# Substitutions in a minibinder against nucleoid-associated protein A2Z77_09010

Target, nucleoid-associated protein A2Z77_09010 from Chloroflexota (possibly a single domain): MDKSILRQAQQLQAKLAKAQEELGNITVEAGSGGGAVKVVMDGHQKVRSVEISPEVVAAGDIDLLQDLVMTAVNEAITKSQELVNKHLSSLTGGLNIPGLL

Starting binder, 63 residues: PSEMERILRAYLAELAPYMSPDQYEEASLVIEILAPEIEYEPLREEREELIELAMRFLRAVMN

Structure prediction before any mutation:
Amino acid sequence: MDKSILRQAQQLQAKLAKAQEELGNITVEAGSGGGAVKVVMDGHQKVRSVEISPEVVAAGDIDLLQDLVMTAVNEAITKSQELVNKHLSSLTGGLNIPGLL
Amino acid sequence: PSEMERILRAYLAELAPYMSPDQYEEASLVIEILAPEIEYEPLREEREELIELAMRFLRAVMN
């Protein structure tokens, strides 16, 4: 079929589907307390790992630990959202249709 | 139908009086192709930009 707009929509669909797959394979890392808590999260906002230093556990300050975990998780979410936005901007730039869009 | 499909079909309905039947069918196919991808949860914060991009495709069908 020689329908240029439909073909370009199919190309966009394929790029979006690939981007969604790639986001599941890309991770970001956020930390708090100078690295005392580290969270790794993927582009689907799924947590892949949580690492807590033995030293912060040994300190026995549960309120501090809870705050550090919250901070690290919230930062990971922000970084994951930024990753998605940057990835999409790269893909939409490749779909520029001169004179039509 | 998904929320994205409903949004895009509402927009298509606004365009429909200016379309031939062939243009309407092409636009309907564009919606079917793109709406599921825009609906995908991890793209939630970029959704408005993707909806606008899809709306540009629908307008381009008429050109």

The site comprised the target's N-terminal helix, roughly S4 to Q20, a later helical stretch from Q81 to T92, and the C-terminal tail. The binder faced it mainly with helices 2 and 3. All structures and binding effects here were computed, and only experiments could confirm them.

Each trial applied a pair of substitutions to the current lead, initially the starting binder, so neither substitution could be judged alone.

## Trial 1: L29→F and E46→N

Binder L29, in helix 2, touched target L6, while E46, in helix 3, lay against target N85 and L88. Predicted binding was essentially unchanged, and the starting binder remained the lead. F29 moved to target Q10, and N46 hydrogen-bonded to target N85 while retaining L88. Binder E26 lost its hydrogen bond to the target backbone, so gains and losses may have cancelled.

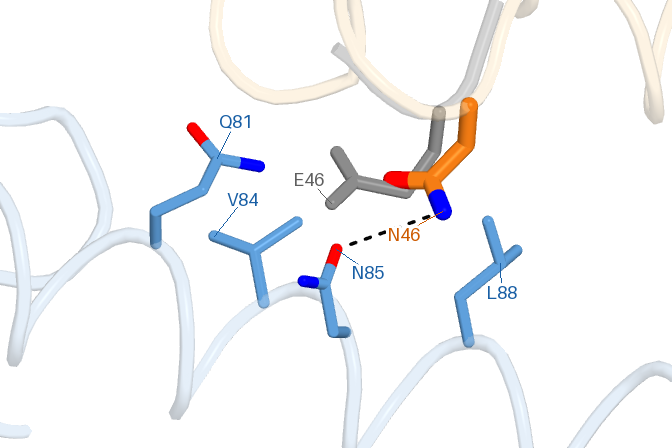
E46→N beside target Q81, V84, N85 and L88, with the old side chain gray, the new one orange and target residues blue. Dashes in these pictures mark polar contacts in a single prediction; the description keeps to bonds found in a majority of the models.

## Trial 2: L50→F and L53→F

In helix 3, L50 grazed target L16 and L88, and L53 rested on target L12. The pair sharply reduced predicted binding. No reliable pose emerged; one or both rings may have crowded this face of the helix.

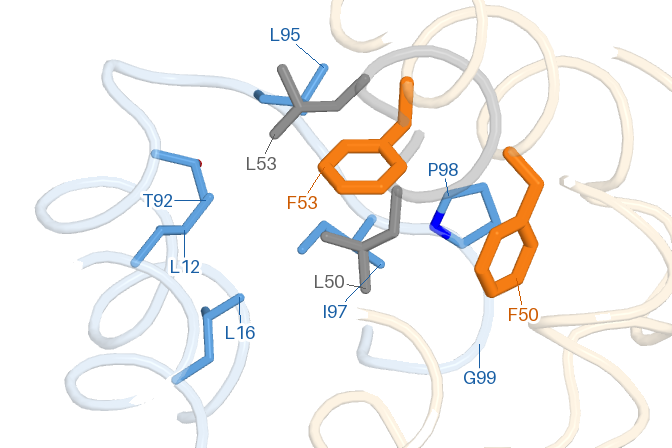
L50→F and L53→F near target L12, L16, T92, L95 and I97.

## Trial 3: E37→D and E45→R

E37, in helix 2, hydrogen-bonded to target Q13 and Q20 and touched L16. E45, in helix 3, hydrogen-bonded to target Q81. Predicted binding fell steeply, and the binder could not be placed with confidence. Aspartate's shorter reach or the charge reversal at 45 could have disturbed these polar contacts.

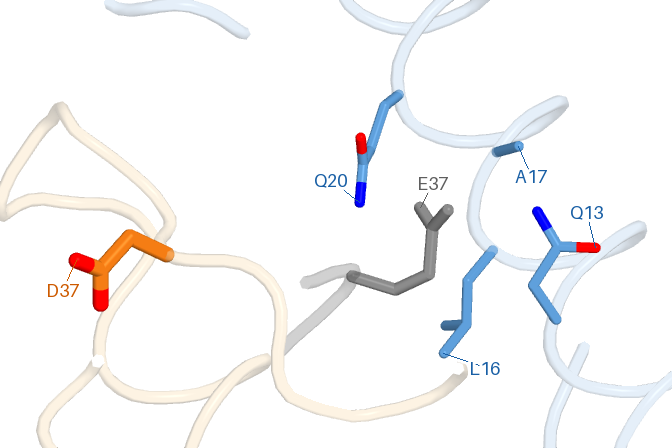
E37→D laid onto the earlier design's pose, near target Q13, L16 and Q20.

## Trial 4: I33→L and A60→L

I33, in helix 2, contacted target L6, Q10 and Q13, and A60, near the end of helix 3, touched target I5. These substitutions were expected to hurt binding. The pose was uncertain, but leucine may have been the wrong shape at 33 or too large at 60.

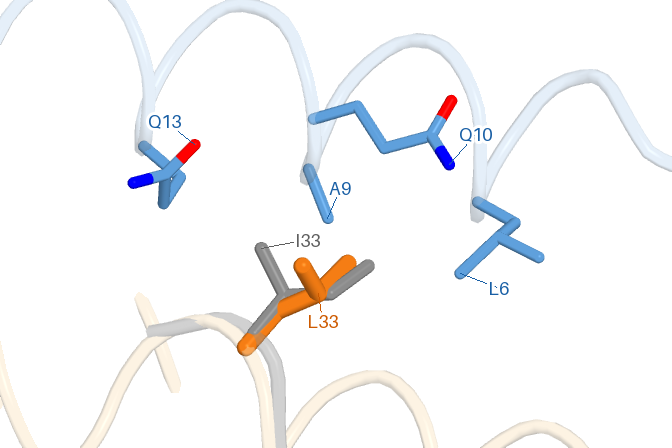
I33→L near target L6, A9, Q10 and Q13.

## Trial 5: L43→N and V61→T

L43, in the loop between helices 2 and 3, met target L88, and V61, in helix 3, met target I5. A large drop in predicted binding followed, with no dependable pose. Both substitutions put polar groups against hydrocarbon side chains, probably an unfavorable exchange.

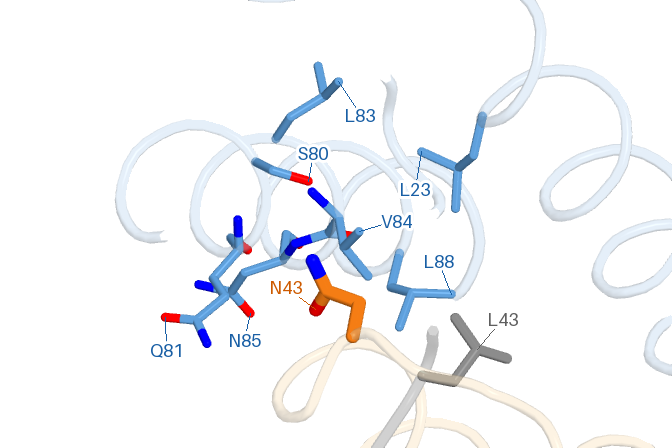
L43→N laid onto the earlier design's pose, near target V84, N85 and L88.

## Trial 6: E37→R and V61→D

E37 bridged target Q13 and Q20, and V61 covered target I5. Predicted binding was greatly reduced. The model gave no trustworthy placement. Burying aspartate against isoleucine would be costly, although the long, positive arginine may also have interfered.

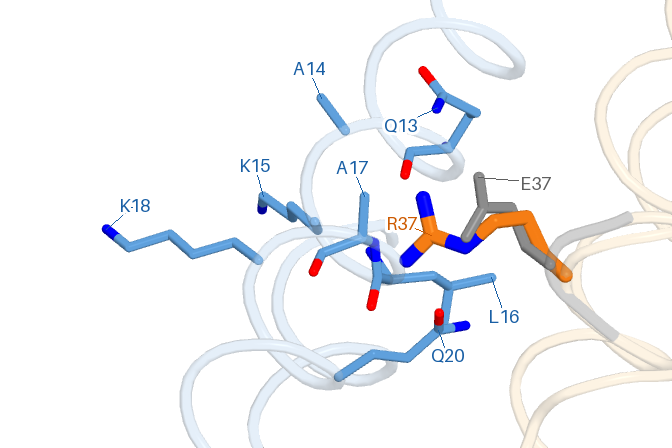
E37→R laid onto the earlier design's pose, near target Q13, L16, A17 and Q20.

## Trial 7: L29→A and E41→F

L29 touched target L6, whereas loop residue E41 had no consistent partner on the target. Predicted binding improved, and this variant became the current lead.

F41 reached target L16, A19, Q20 and H44, plausibly adding buried surface. A29 still touched target L6, and binder E26 gained a hydrogen bond to the backbone of target I5, perhaps because alanine allowed a closer approach. The improvement came despite the loss of binder E37's hydrogen bonds.

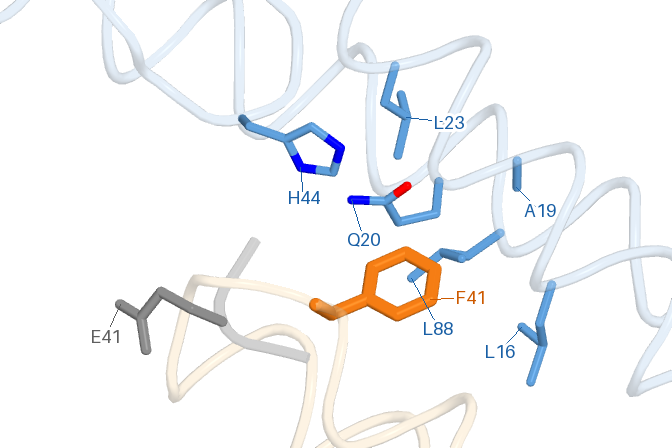
E41→F near target L16, A19, Q20 and H44.

## Trial 8: E37→Y and F57→M

E37 now lay against target Q13 and L16. F57, in helix 3, sat among target I5, Q8, A9, L12, L95 and I97. The variant had reduced predicted binding. Y37 added target A17, but M57 lost L12 and L95, suggesting that methionine filled this largely hydrophobic pocket less well than the ring.

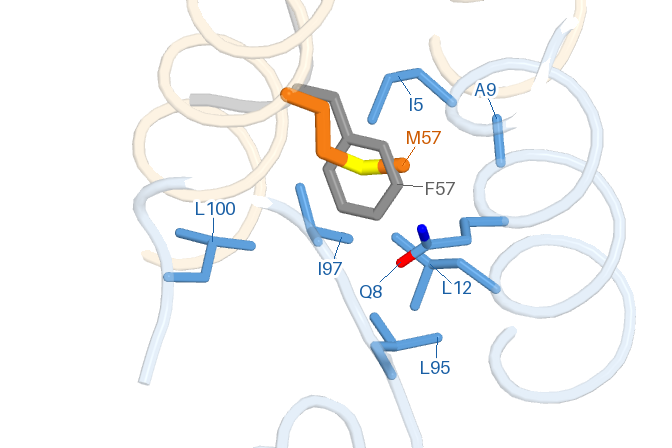
F57→M among target I5, A9, L12, L95 and I97.

## Trial 9: I38→Q and L53→W

I38, in helix 2, brushed target L16, and L53 contacted target L12, T92 and L100. The pair was expected to hurt binding considerably. Q38 made no stable contact, and W53 kept target T92 but traded L12 and L100 for L95 and I97. Binder E26 lost its hydrogen bonds to the backbone of target I5 and L6, as though the bulky indole had pushed the partners out of register.

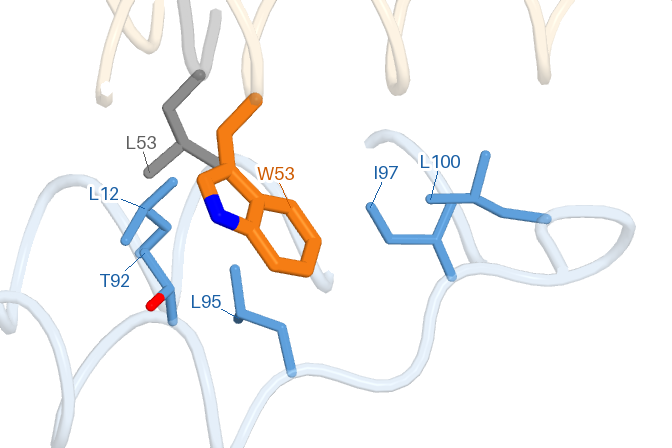
W53 replacing L53 near target L12, T92, L95, I97 and L100.

## Trial 10: E46→G and L50→F

E46 only skimmed target G43, H44 and V84, while L50 contacted target L16 and L88. Predicted binding improved greatly, making this the current lead.

F50 rested on target L16, G46 made marginal contact with N85, and binder Y40 gained target L16 and Q20. Removing the glutamate may have made room for the ring one helical turn away. Because L50→F was also present in trial 2, that earlier loss probably reflected L53→F or the surrounding residues.

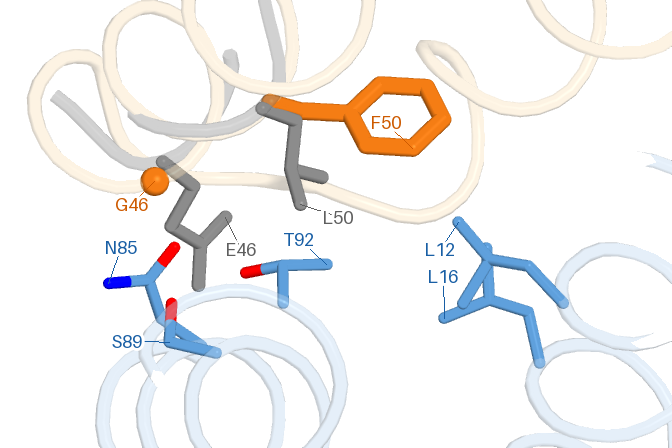
L50→F and E46→G near target L12, L16, N85 and S89, with the old binder laid onto the new pose.

## Trial 11: D22→S and F50→L

D22, in helix 2, touched target M1, and F50 touched target L16. Predicted binding dropped sharply. S22 lost steady contact, and L50 regained target L88 while binder Y40 stopped packing against target L16 and Q20. This partial reversal of trial 10 suggested that F50 supported the neighboring contacts, though D22→S may share responsibility.

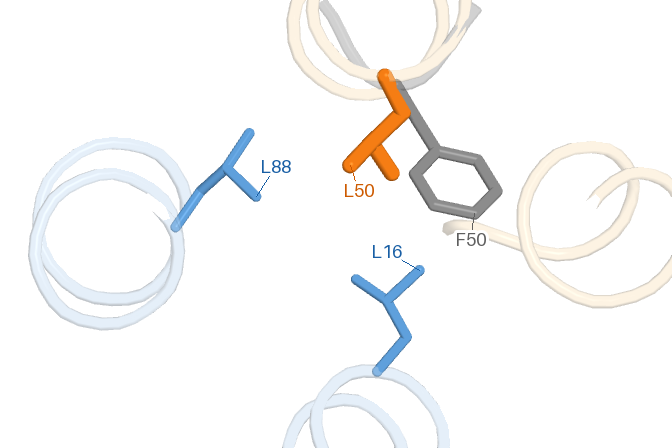
F50→L near target L16 and L88, with the old binder laid onto the new pose.

## Trial 12: E49→P and A60→M

In helix 3, E49 grazed target S89, and A60 fitted against target I5 and L100. The result was a severe reduction in predicted binding. P49 touched target T92 and M60 added G99, but the pose shifted and binder E26 lost hydrogen bonds to the target backbone. Proline may have distorted the helix, or methionine may have overfilled the space at 60.

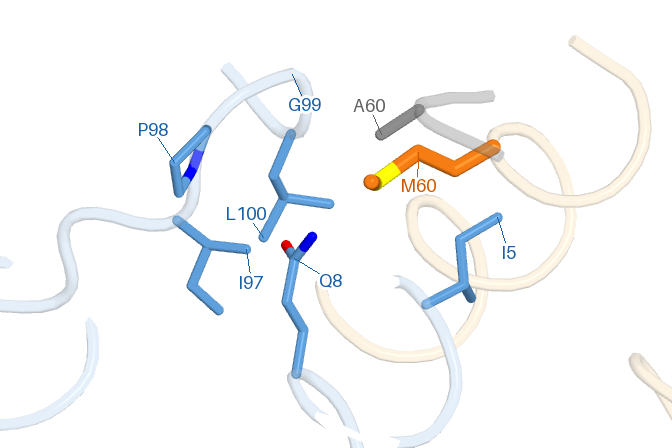
A60→M near target I5, I97, G99 and L100.

## Trial 13: L43→I and V61→A

L43 lay against target Q81 and N85, and V61 against target I5. Together the substitutions were expected to hurt binding substantially. I43 retained only target Q81, A61 had no lasting contact, and binder V30 also lost target I5. Alanine was probably too short to help cover that isoleucine.

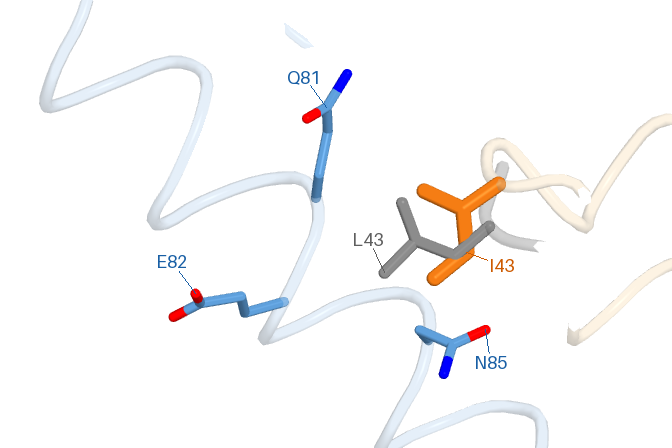
L43→I near target Q81, E82 and N85.

## Trial 14: E26→A and F57→L

E26, in helix 2, hydrogen-bonded to the backbone of target S4, I5 and L6, and F57 filled the pocket around target L12. Predicted binding was much reduced, and the pose was unresolved. A carboxylate suits the exposed amides at the start of a helix, which alanine cannot cap; leucine may also have underfilled the pocket.

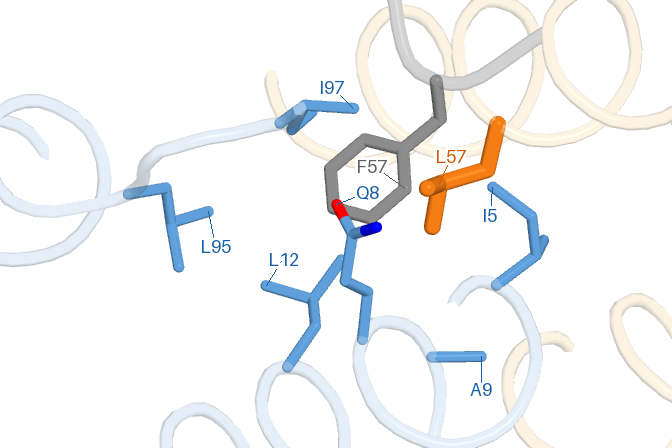
F57→L among target I5, A9, L12, L95 and I97.

## Trial 15: A29→V and Y40→I

A29 touched target L6, and Y40, in helix 2, spanned target L16, A17 and Q20. Predicted binding declined markedly. V29 kept target L6, but I40 reached only Q20, and binder E26 lost hydrogen bonds to the target backbone. Isoleucine likely covered less surface than the ring, and valine may have altered the fit near E26.

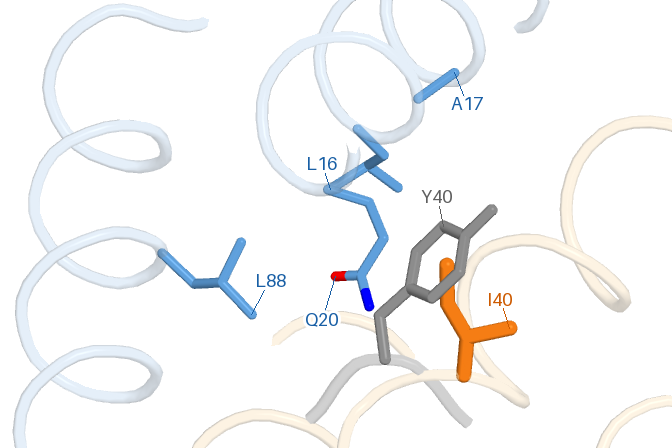
Y40→I near target L16, A17 and Q20.

## Trial 16: L34→F and F41→Y

L34, in helix 2, contacted target A9 and L12, while F41 by now rested on target L88. Predicted binding suffered heavily. With no credible pose, the cause was unclear, though crowding at 34 or a buried hydroxyl at 41 was possible.

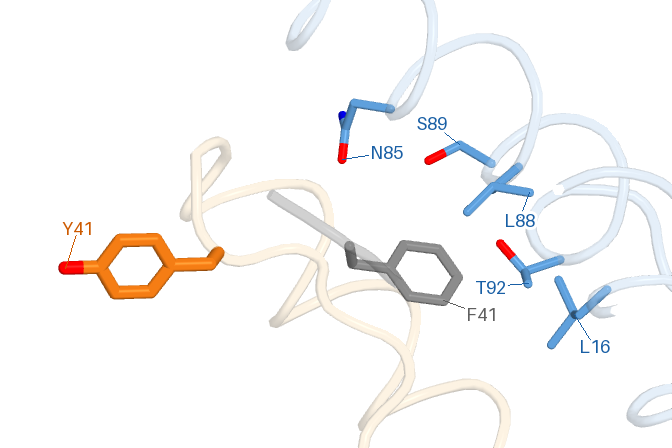
F41→Y laid onto the earlier design's pose, near target L16, N85 and L88.

## Trial 17: A29→L and F50→Y

A29 met target L6, and F50 met target L16. This pair greatly reduced predicted binding. L29 kept its contact, while Y50 added target L12, L88 and T92 and hydrogen-bonded to the L88 backbone. The contacts did not explain the loss, although stripping water from the hydroxyl may have been costly.

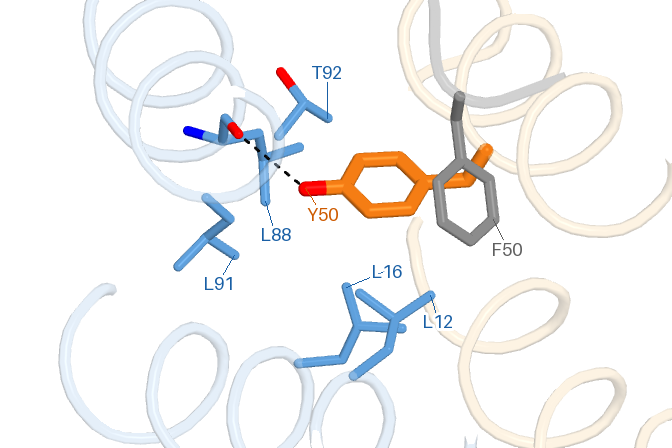
F50→Y near target L12, L16, L88 and T92.

## Trial 18: L34→V and P42→R

L34 lay against target A9 and L12, and loop residue P42 against target Q81 and V84. A major loss of binding was predicted, and the placement was unreliable. Valine may have left a gap, and replacing proline may have loosened the loop carrying binder F41 and L43.

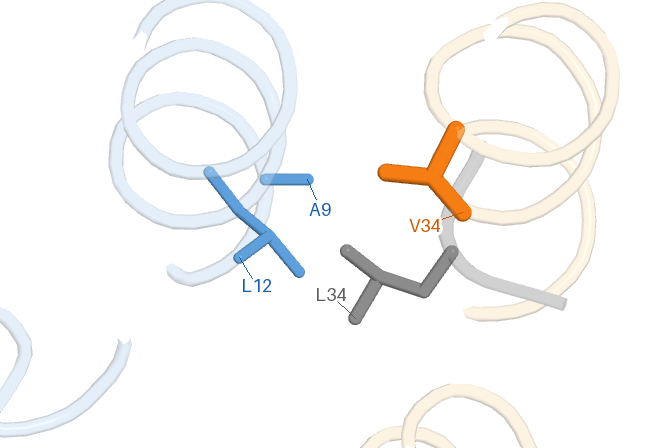
L34→V near target A9 and L12.

## Trial 19: Q23→L and L53→F

Q23, in helix 2, had no persistent target contact, whereas L53 touched target T92 and L95. Predicted binding was again far lower, with no well-defined pose. Every aromatic tried at 53 accompanied a large loss, suggesting limited room there.

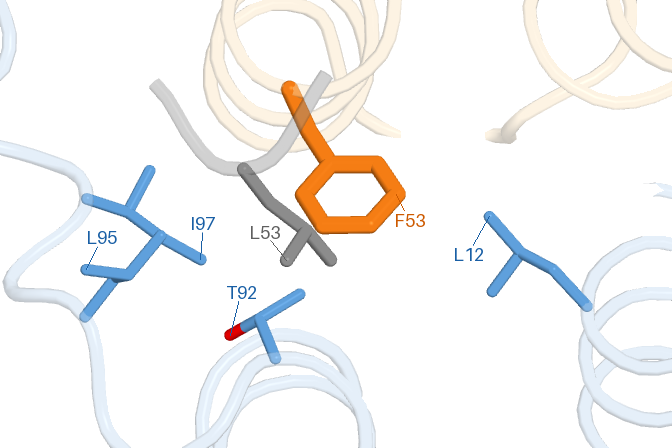
L53→F near target L12, T92, L95 and I97.

## The final design

The best design came from trial 10. It carried L29→A, E41→F, E46→G and L50→F, had much better predicted binding than the start, and its interface was modelled with confidence.

Final binder: PSEMERILRAYLAELAPYMSPDQYEEASAVIEILAPEIEYFPLREGREEFIELAMRFLRAVMN

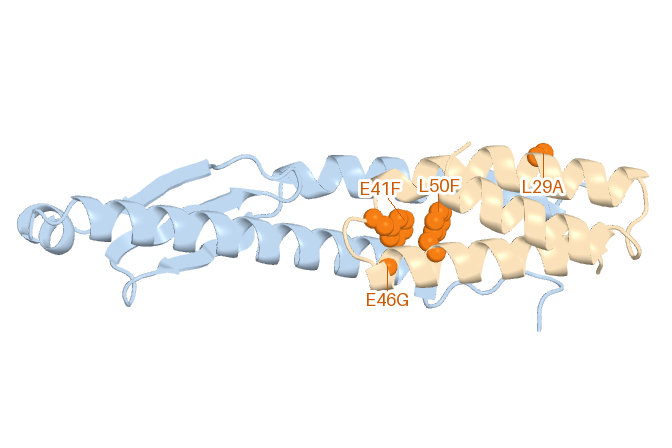
The final complex, with the target pale blue, the binder pale orange and side chains that differ from the start shown as orange spheres.

## What this target wants from a binder

The predictions favored a close hydrophobic fit along the target's N-terminal helix, with binder E26 capping the backbone at target S4 to L6. Binder F57 filled the pocket around target I5, A9, L12, L95 and I97, supported by aliphatic V30, I33, L34, L53 and V61. Binder Y40 and F50 covered target L16, with E37 alongside, while F41, P42 and L43 met the target helix from Q81 to L88. The preferred design had small residues at binder positions 29, 46 and 60.

The predictions disfavored aromatics at binder position 53, polar or shorter side chains at 61, smaller ones at 57, bulk at 60, resizing at 34 and proline at 49. These preferences were inferred from paired substitutions. Extra contacts alone did not ensure better predicted binding, and several poorer variants gained some while losing E26's hold on the target backbone.